User: A tyrosine amid hydrophobic side chains marks the site on this target, a Fido domain-containing protein from Companilactobacillus.

Target sequence: MKEYKIKYRKSTYQGVIYWTYRSDEEFKNLLRIMHRQLMEKFRIPKGASLSVFSKQVDASHGKIIAELDGMKFKQYLVVGVSTIYLNINDFIKFNSDSQKIFKESGVYGKYGVTDIGTLQYTVDNVKNSISFGKDICPTIISKASKYWYRTAYYQAFSNGNKRTGLLAAMVFLYLNFYIFDSRDVDIESDLYKKVSMNIANKKMSEYDVYAFIWNNVKYDIDRSTENFIMRGK

Starting minibinder: MISESVVFIFFVILDILSDILGDEVEELKKEIKELIKKGASFDELFDLILEFLDKNDGSKDLLYTIFSIFKR

The predicted pose of the binder on its target:
Amino acid sequence: MKEYKIKYRKSTYQGVIYWTYRSDEEFKNLLRIMHRQLMEKFRIPKGASLSVFSKQVDASHGKIIAELDGMKFKQYLVVGVSTIYLNINDFIKFNSDSQKIFKESGVYGKYGVTDIGTLQYTVDNVKNSISFGKDICPTIISKASKYWYRTAYYQAFSNGNKRTGLLAAMVFLYLNFYIFDSRDVDIESDLYKKVSMNIANKKMSEYDVYAFIWNNVKYDIDRSTENFIMRGK
Amino acid sequence: MISESVVFIFFVILDILSDILGDEVEELKKEIKELIKKGASFDELFDLILEFLDKNDGSKDLLYTIFSIFKR
């Protein structure tokens, strides 16, 4: 995390956070993720008390305040923006590109969509997630988990459903300013591939995928803050 | 010195390559991990993956598709 000095309405903020899906559940997730992320980044000792909460700044902006032992430690400007969703063509492109690495002398699988209805259902339900007054994926993380789970579990493509689901989830998280904590990811463990296999083999539920993402995600506050600076030009 | 968001994307790419190519990517994963620890640049990591794809007659389309998303 870089040291930023973002000025807004005579206050200084250490960064900017985008609230990309405007649900109460998403905002609560931002608070909990920031609490965990600050505890880890600044190596806050067990005996210390870190409190992370929000206040309204004006009609269009909020802030997230971190207090350490009752004293202001950090504060972040919160800006509401729209969710960046994947469309059906993104999934088709991801599937096609991930399969082109095979040598042309031997076609080991079929390319393309075999069940467009299943794919369209996934895309539509993540974007239009309110059904009968209930949100079936009320957070960015739950939306990413639905993309991954449904793509890896159902056979909308002739091949490459697992890797397409993984890529869709990770790109969606990235587009909405989430990344996995690089300190906690061991690339040699094949951790993401194992999740995809467990989905396909019916060993993980959609909630288990959500829990996996939750345990590995952090908010990419440097990128969101740089994005805010660039837009202010 | 690359950002954590760039590291995340390289890890996603490597995991997908591992799913496609299996054990053939194990040395690449080790090299990328060591270069990240040494503070390698984006270009150094990108070129290493391009060389790997060239050696294995791999299409670069996935790499370019993923990195085009950085510009959205």

How are substitutions judged?

Reply: The structures, and every gain, loss or tie in binding, are computed rather than measured. Each round is compared with the reference, the best design so far.

User: Predict the effect of K33Y on complex formation.

Reply: It is predicted to be essentially unaffected. In the binder's second helix, Lys33 forms salt bridges with target Asp186 and Glu188. Tyrosine keeps only the packing on target Ile187, so those bridges seem dispensable. Lysine stays.

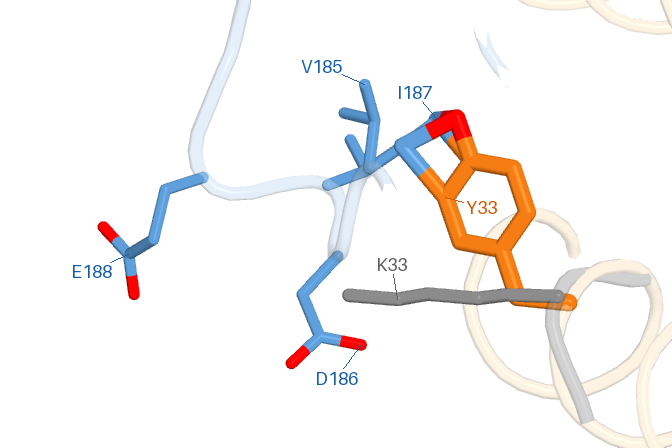
K33Y near target Asp186, Ile187 and Glu188, with the old side chain gray, the new one orange and target residues blue. Here and below, any dashes link polar atoms that lie close in one sampled model; only those that persist from model to model count as bonds in the text.

User: Is E4K an improvement or a regression?

Reply: A predicted regression. Glu4, in the binder's first helix, pairs with target Lys218, though it lies near the like-charged Asp181. Lysine gives up that salt bridge and only grazes target Ile179.

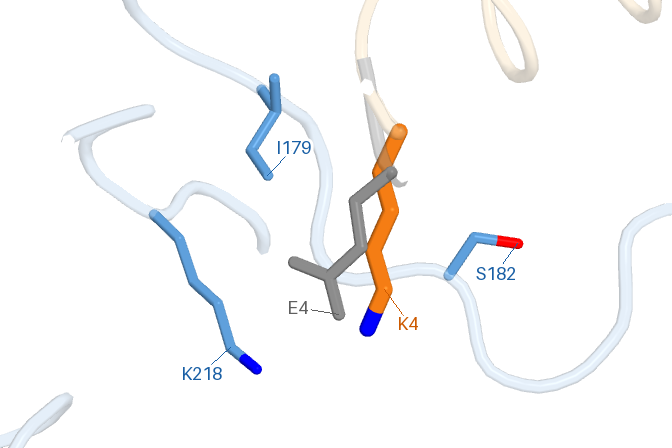
E4K near target Ile179, Ser182 and Lys218.

User: How does L17I with D19Q compare in affinity?

Reply: It closely matches the reference in predicted affinity, and is not kept. In the first helix, residue 17 moves from target Ile101 to Phe102. Gln19 loses aspartate's salt bridge to target Arg163 but packs against it and Lys193.

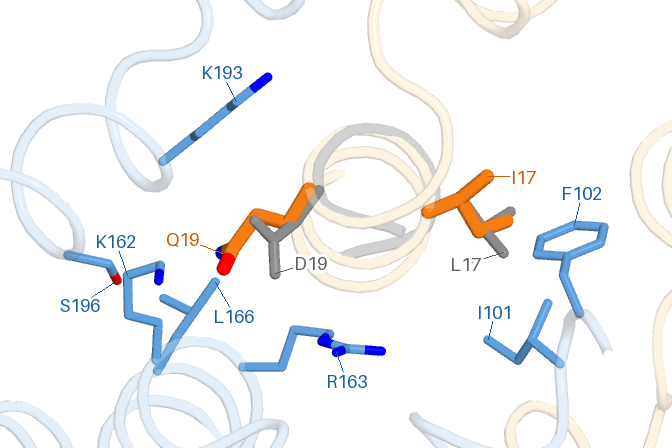
L17I and D19Q near target Ile101, Phe102, Arg163 and Lys193.

User: I need a binder at least as good as the reference. Does I69Y clear that bar?

Reply: Yes, it is predicted to surpass it, and becomes the reference. Ile69, in the binder's fourth helix, rests on target Phe94, Val171 and Leu175. Tyrosine keeps the first two and hydrogen-bonds to target Asp90. A ring with a polar tip probably suits this hydrophobic patch with an acidic edge.

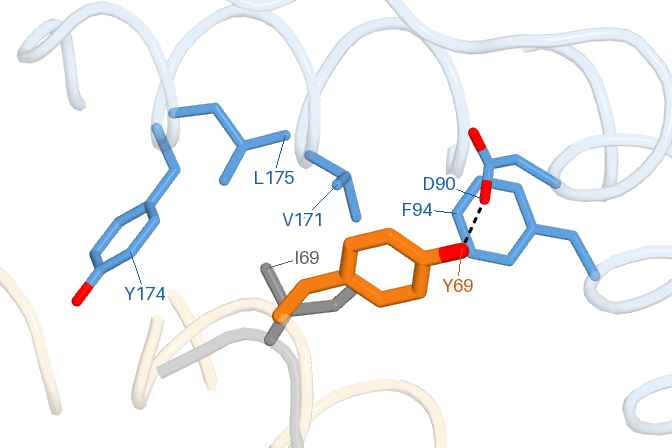
I69Y near target Asp90, Phe94, Val171 and Leu175.

User: Does I32F cost us any binding?

Reply: Yes, the models predict a loss. Neither side chain at this second-helix position steadily touches the target, so direct contacts don't explain it. The ring may disturb the binder's own packing.

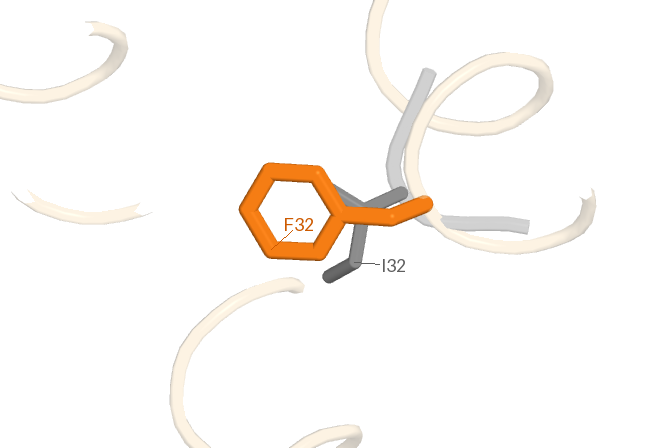
I32F, with no target residue close enough to draw.

User: Rate E4K on the reference carrying Tyr69.

Reply: Very harmful, by prediction. Lys4 now forms a salt bridge with target Asp181, but faces the positive Lys218 that glutamate pairs with. Binder Phe11 and Leu14 also lose target Ile187. The new bridge apparently cannot compensate.

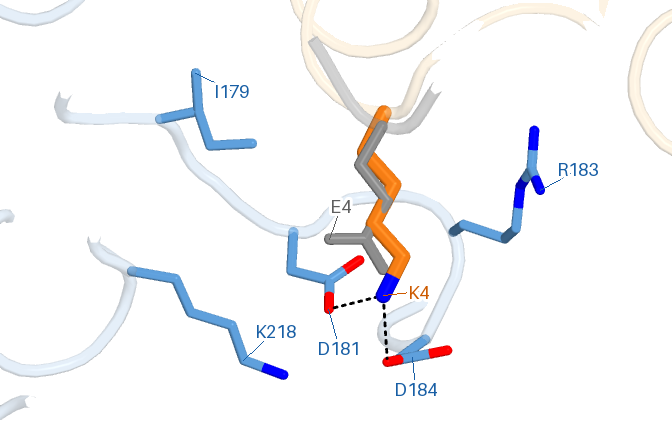
E4K near target Asp181, Arg183 and Lys218.

User: What do F52Y and F70Y together do to complex formation?

Reply: It is predicted to be strongly disfavoured. Phe52, in the third helix, brushes target Phe102, while Tyr52 has no steady contact. In the fourth helix, Tyr70 keeps phenylalanine's packing and backbone hydrogen bond with target Tyr174. Either added hydroxyl might be poorly accommodated, but the contacts don't settle it.

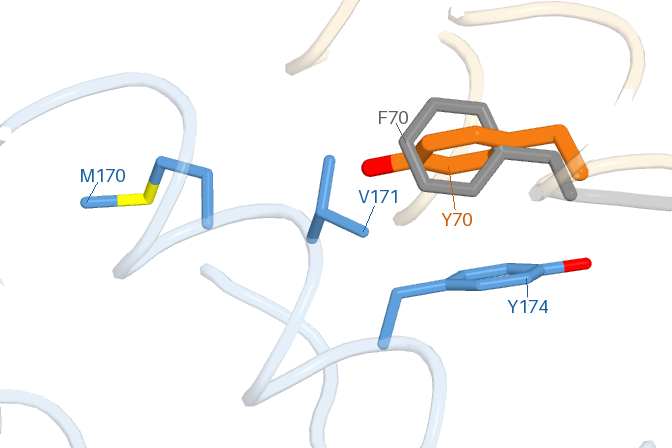
F70Y near target Met170, Val171 and Tyr174.

User: Is E4Y a step forward or back?

Reply: A large step back in predicted binding. Tyrosine packs on target Ile179, Phe180, Asp181 and Arg183 and hydrogen-bonds to Asp181, but loses the Lys218 salt bridge. As with lysine, the missing negative charge seems to outweigh the new contacts.

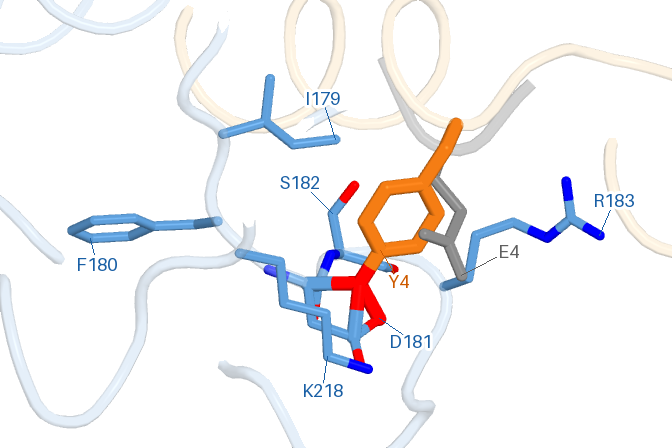
E4Y near target Ile179, Phe180, Asp181, Arg183 and Lys218.

User: How does F8E compare with the reference?

Reply: Its predicted affinity falls far short. Phe8, in the first helix, lies against target Met170, Tyr174, Ile179 and Phe180. Glutamate retains only Phe180 of these, while hydrogen-bonding to target Ser182 and Tyr192. A charge is probably a poor replacement for a ring on so hydrophobic a surface.

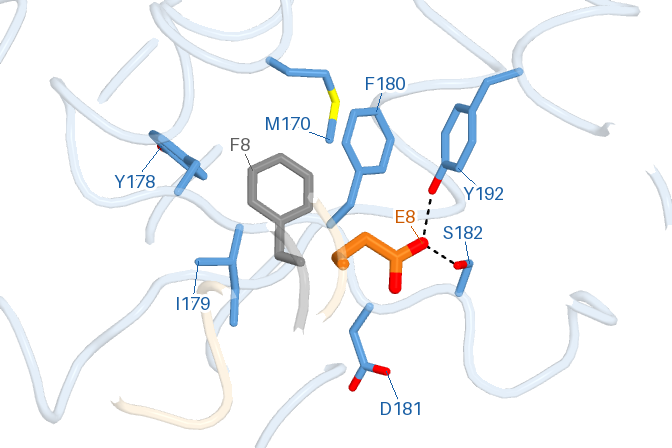
F8E near target Met170, Ile179, Phe180, Ser182 and Tyr192.

User: Does S18G with I66L at least equal the reference?

Reply: Yes, it is predicted to match it, so the reference stands. Gly18, in the first helix, loses serine's hydrogen bond to target Asp190. Leu66, in the fourth, meets target Leu167 as isoleucine does, a conservative exchange.

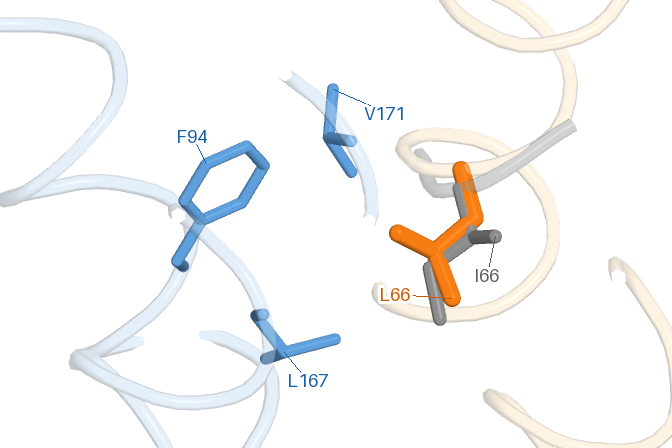
I66L near target Phe94, Leu167 and Val171.

User: Is there a binding cost to E4L with S59F?

Reply: Yes, a large predicted one. Leucine cannot make Glu4's salt bridge to target Lys218, and phenylalanine replaces a loop serine that lies backbone to backbone with target Ile101. The complex cannot be modelled with confidence, so the new contacts are unknown and neither substitution can be singled out.

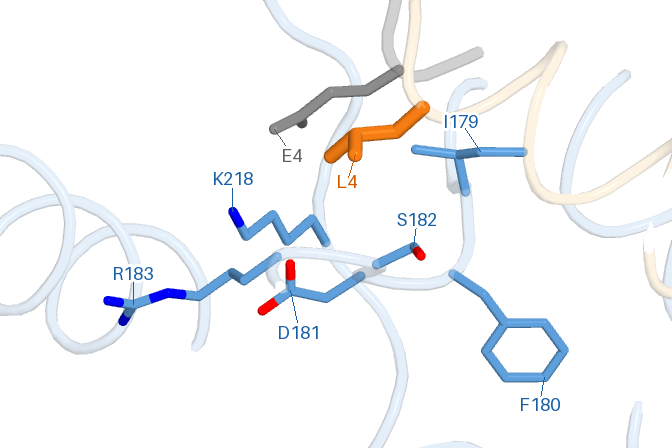
E4L near target Ile179, Asp181 and Lys218.

User: How would you rate S5Y?

Reply: Most likely very harmful, the models suggest. Ser5, in the first helix, hydrogen-bonds to target Asp220. Tyrosine instead bonds to the backbone of target Met170 and packs on Tyr174 and Ile179, both of which binder Phe8 loses. The new ring seems to crowd its neighbour out.

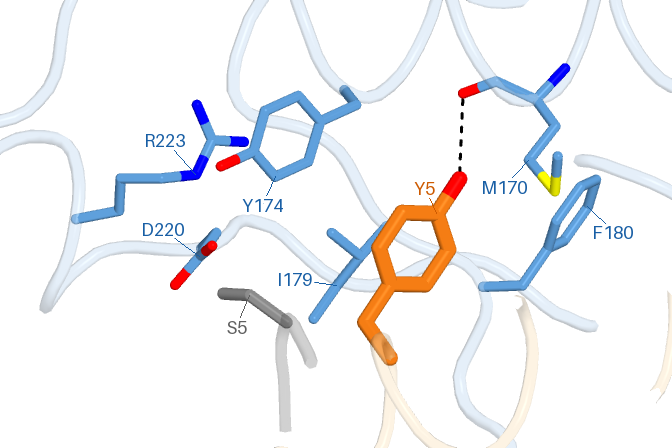
S5Y near target Met170, Tyr174, Ile179 and Asp220.

User: Predict the outcome of L21N with K33Q.

Reply: Complex formation is predicted to be strongly disfavoured. Asn21, in the first helix, still touches target Phe102 but is polar. Gln33 trades its salt bridges for a hydrogen bond to the backbone of target Asp186. Since K33Y sheds those bridges harmlessly, suspicion falls on L21N, though it is never tested alone.

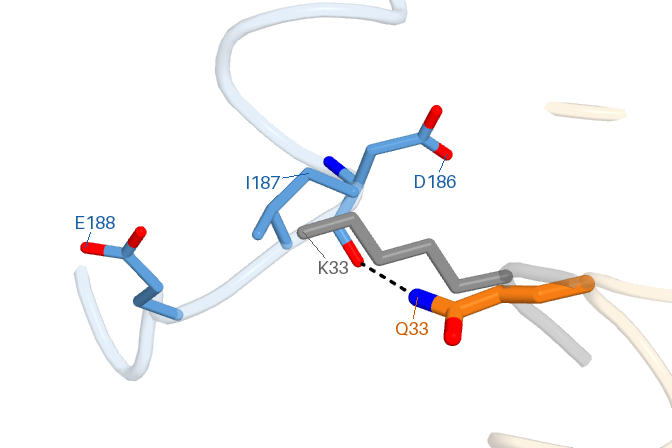
K33Q near target Asp186, Ile187 and Glu188.

User: Is D15A an improvement or a regression?

Reply: A predicted improvement, and the new reference. Asp15, in the first helix, packs on target Tyr192 and hydrogen-bonds to the Lys193 backbone, but sits near the negative Asp190. Alanine nestles against target Leu166, Glu188 and Leu191. Removing the repulsion probably lets this stretch settle better.

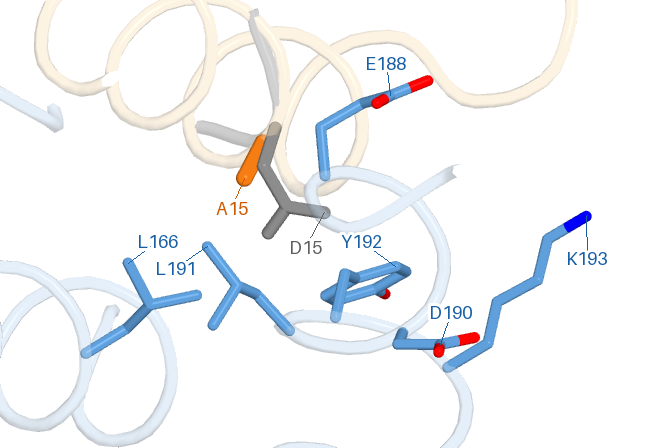
D15A near target Leu166, Glu188, Asp190 and Leu191.

User: How does G58V with F70I compare?

Reply: It outperforms the reference in predicted binding and replaces it. Like the glycine, loop residue Val58 only skims the target around Ile101, but binder Asp57 gains a backbone hydrogen bond to that residue. Ile70 keeps target Tyr174 while giving up Leu167 and Val171. The new bond may help, but neither substitution can be credited alone.

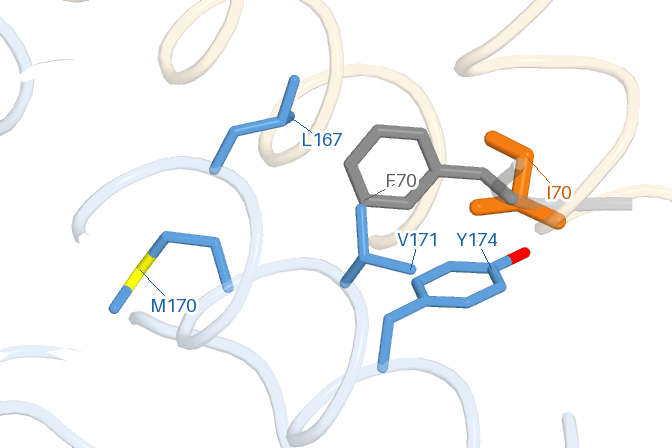
F70I near target Leu167, Val171 and Tyr174.

User: Does I9L with I16V meet the reference's standard?

Reply: Yes, it is predicted to be level, and the reference is unchanged. In the first helix, residue 9 stays on target Tyr174, while the smaller Val16 keeps target Arg163 and Leu167 but loses Leu166. Both remain hydrophobic, which may be enough.

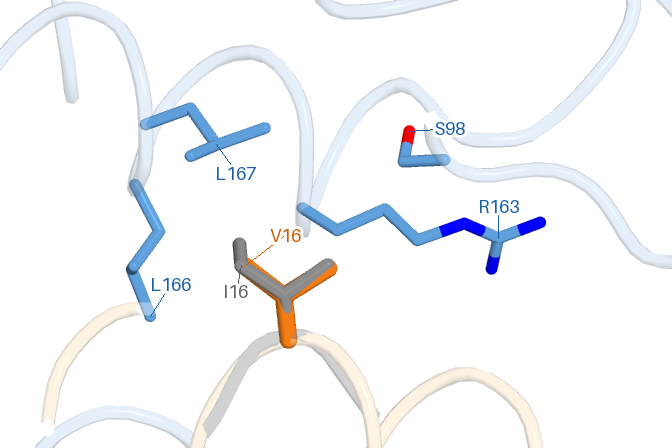
I16V near target Arg163, Leu166 and Leu167.

User: Does I20A cost anything?

Reply: Yes, predicted binding drops. Ile20, in the first helix, packs on target Ser98, Lys100 and Arg163. Alanine touches Phe102 instead and the binder shifts, suggesting that the larger side chain holds it in place.

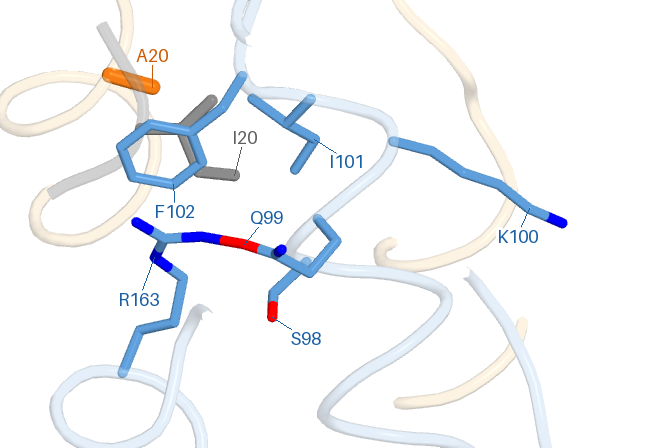
I20A near target Ser98, Lys100, Phe102 and Arg163.

User: Which design is best overall?

Reply: The one carrying D15A, G58V, I69Y and F70I. It is predicted to bind far better than the start, with a confidently modelled interface.

Final sequence: MISESVVFIFFVILAILSDILGDEVEELKKEIKELIKKGASFDELFDLILEFLDKNDVSKDLLYTIFSYIKR

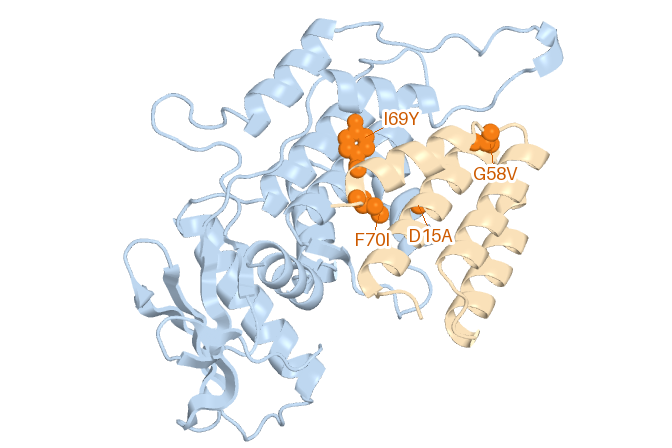
The final complex, with the target pale blue, the binder pale orange and the changed side chains as orange spheres.

User: What does this target want from a binder?

Reply: The predictions favour an interface carried by the binder's first and fourth helices. The first wants glutamate at 4 facing target Lys218, a small serine at 5, and phenylalanine at 8 on target Met170, Ile179 and Phe180. It also wants alanine at 15 near the target's acidic loop, and isoleucine's bulk at 20. The fourth wants tyrosine at 69, reaching from target Phe94 to Asp90. Isoleucine at 70 and valine at 58 are favoured as a pair, while similar hydrophobic residues appear tolerated at 9, 16, 17 and 66.

The predictions argue against removing the negative charge at 4, placing one at 8 or 15, adding a ring at 5 or 32, or trimming 20. More tentatively, they disfavour asparagine at 21 and paired tyrosines at 52 and 70.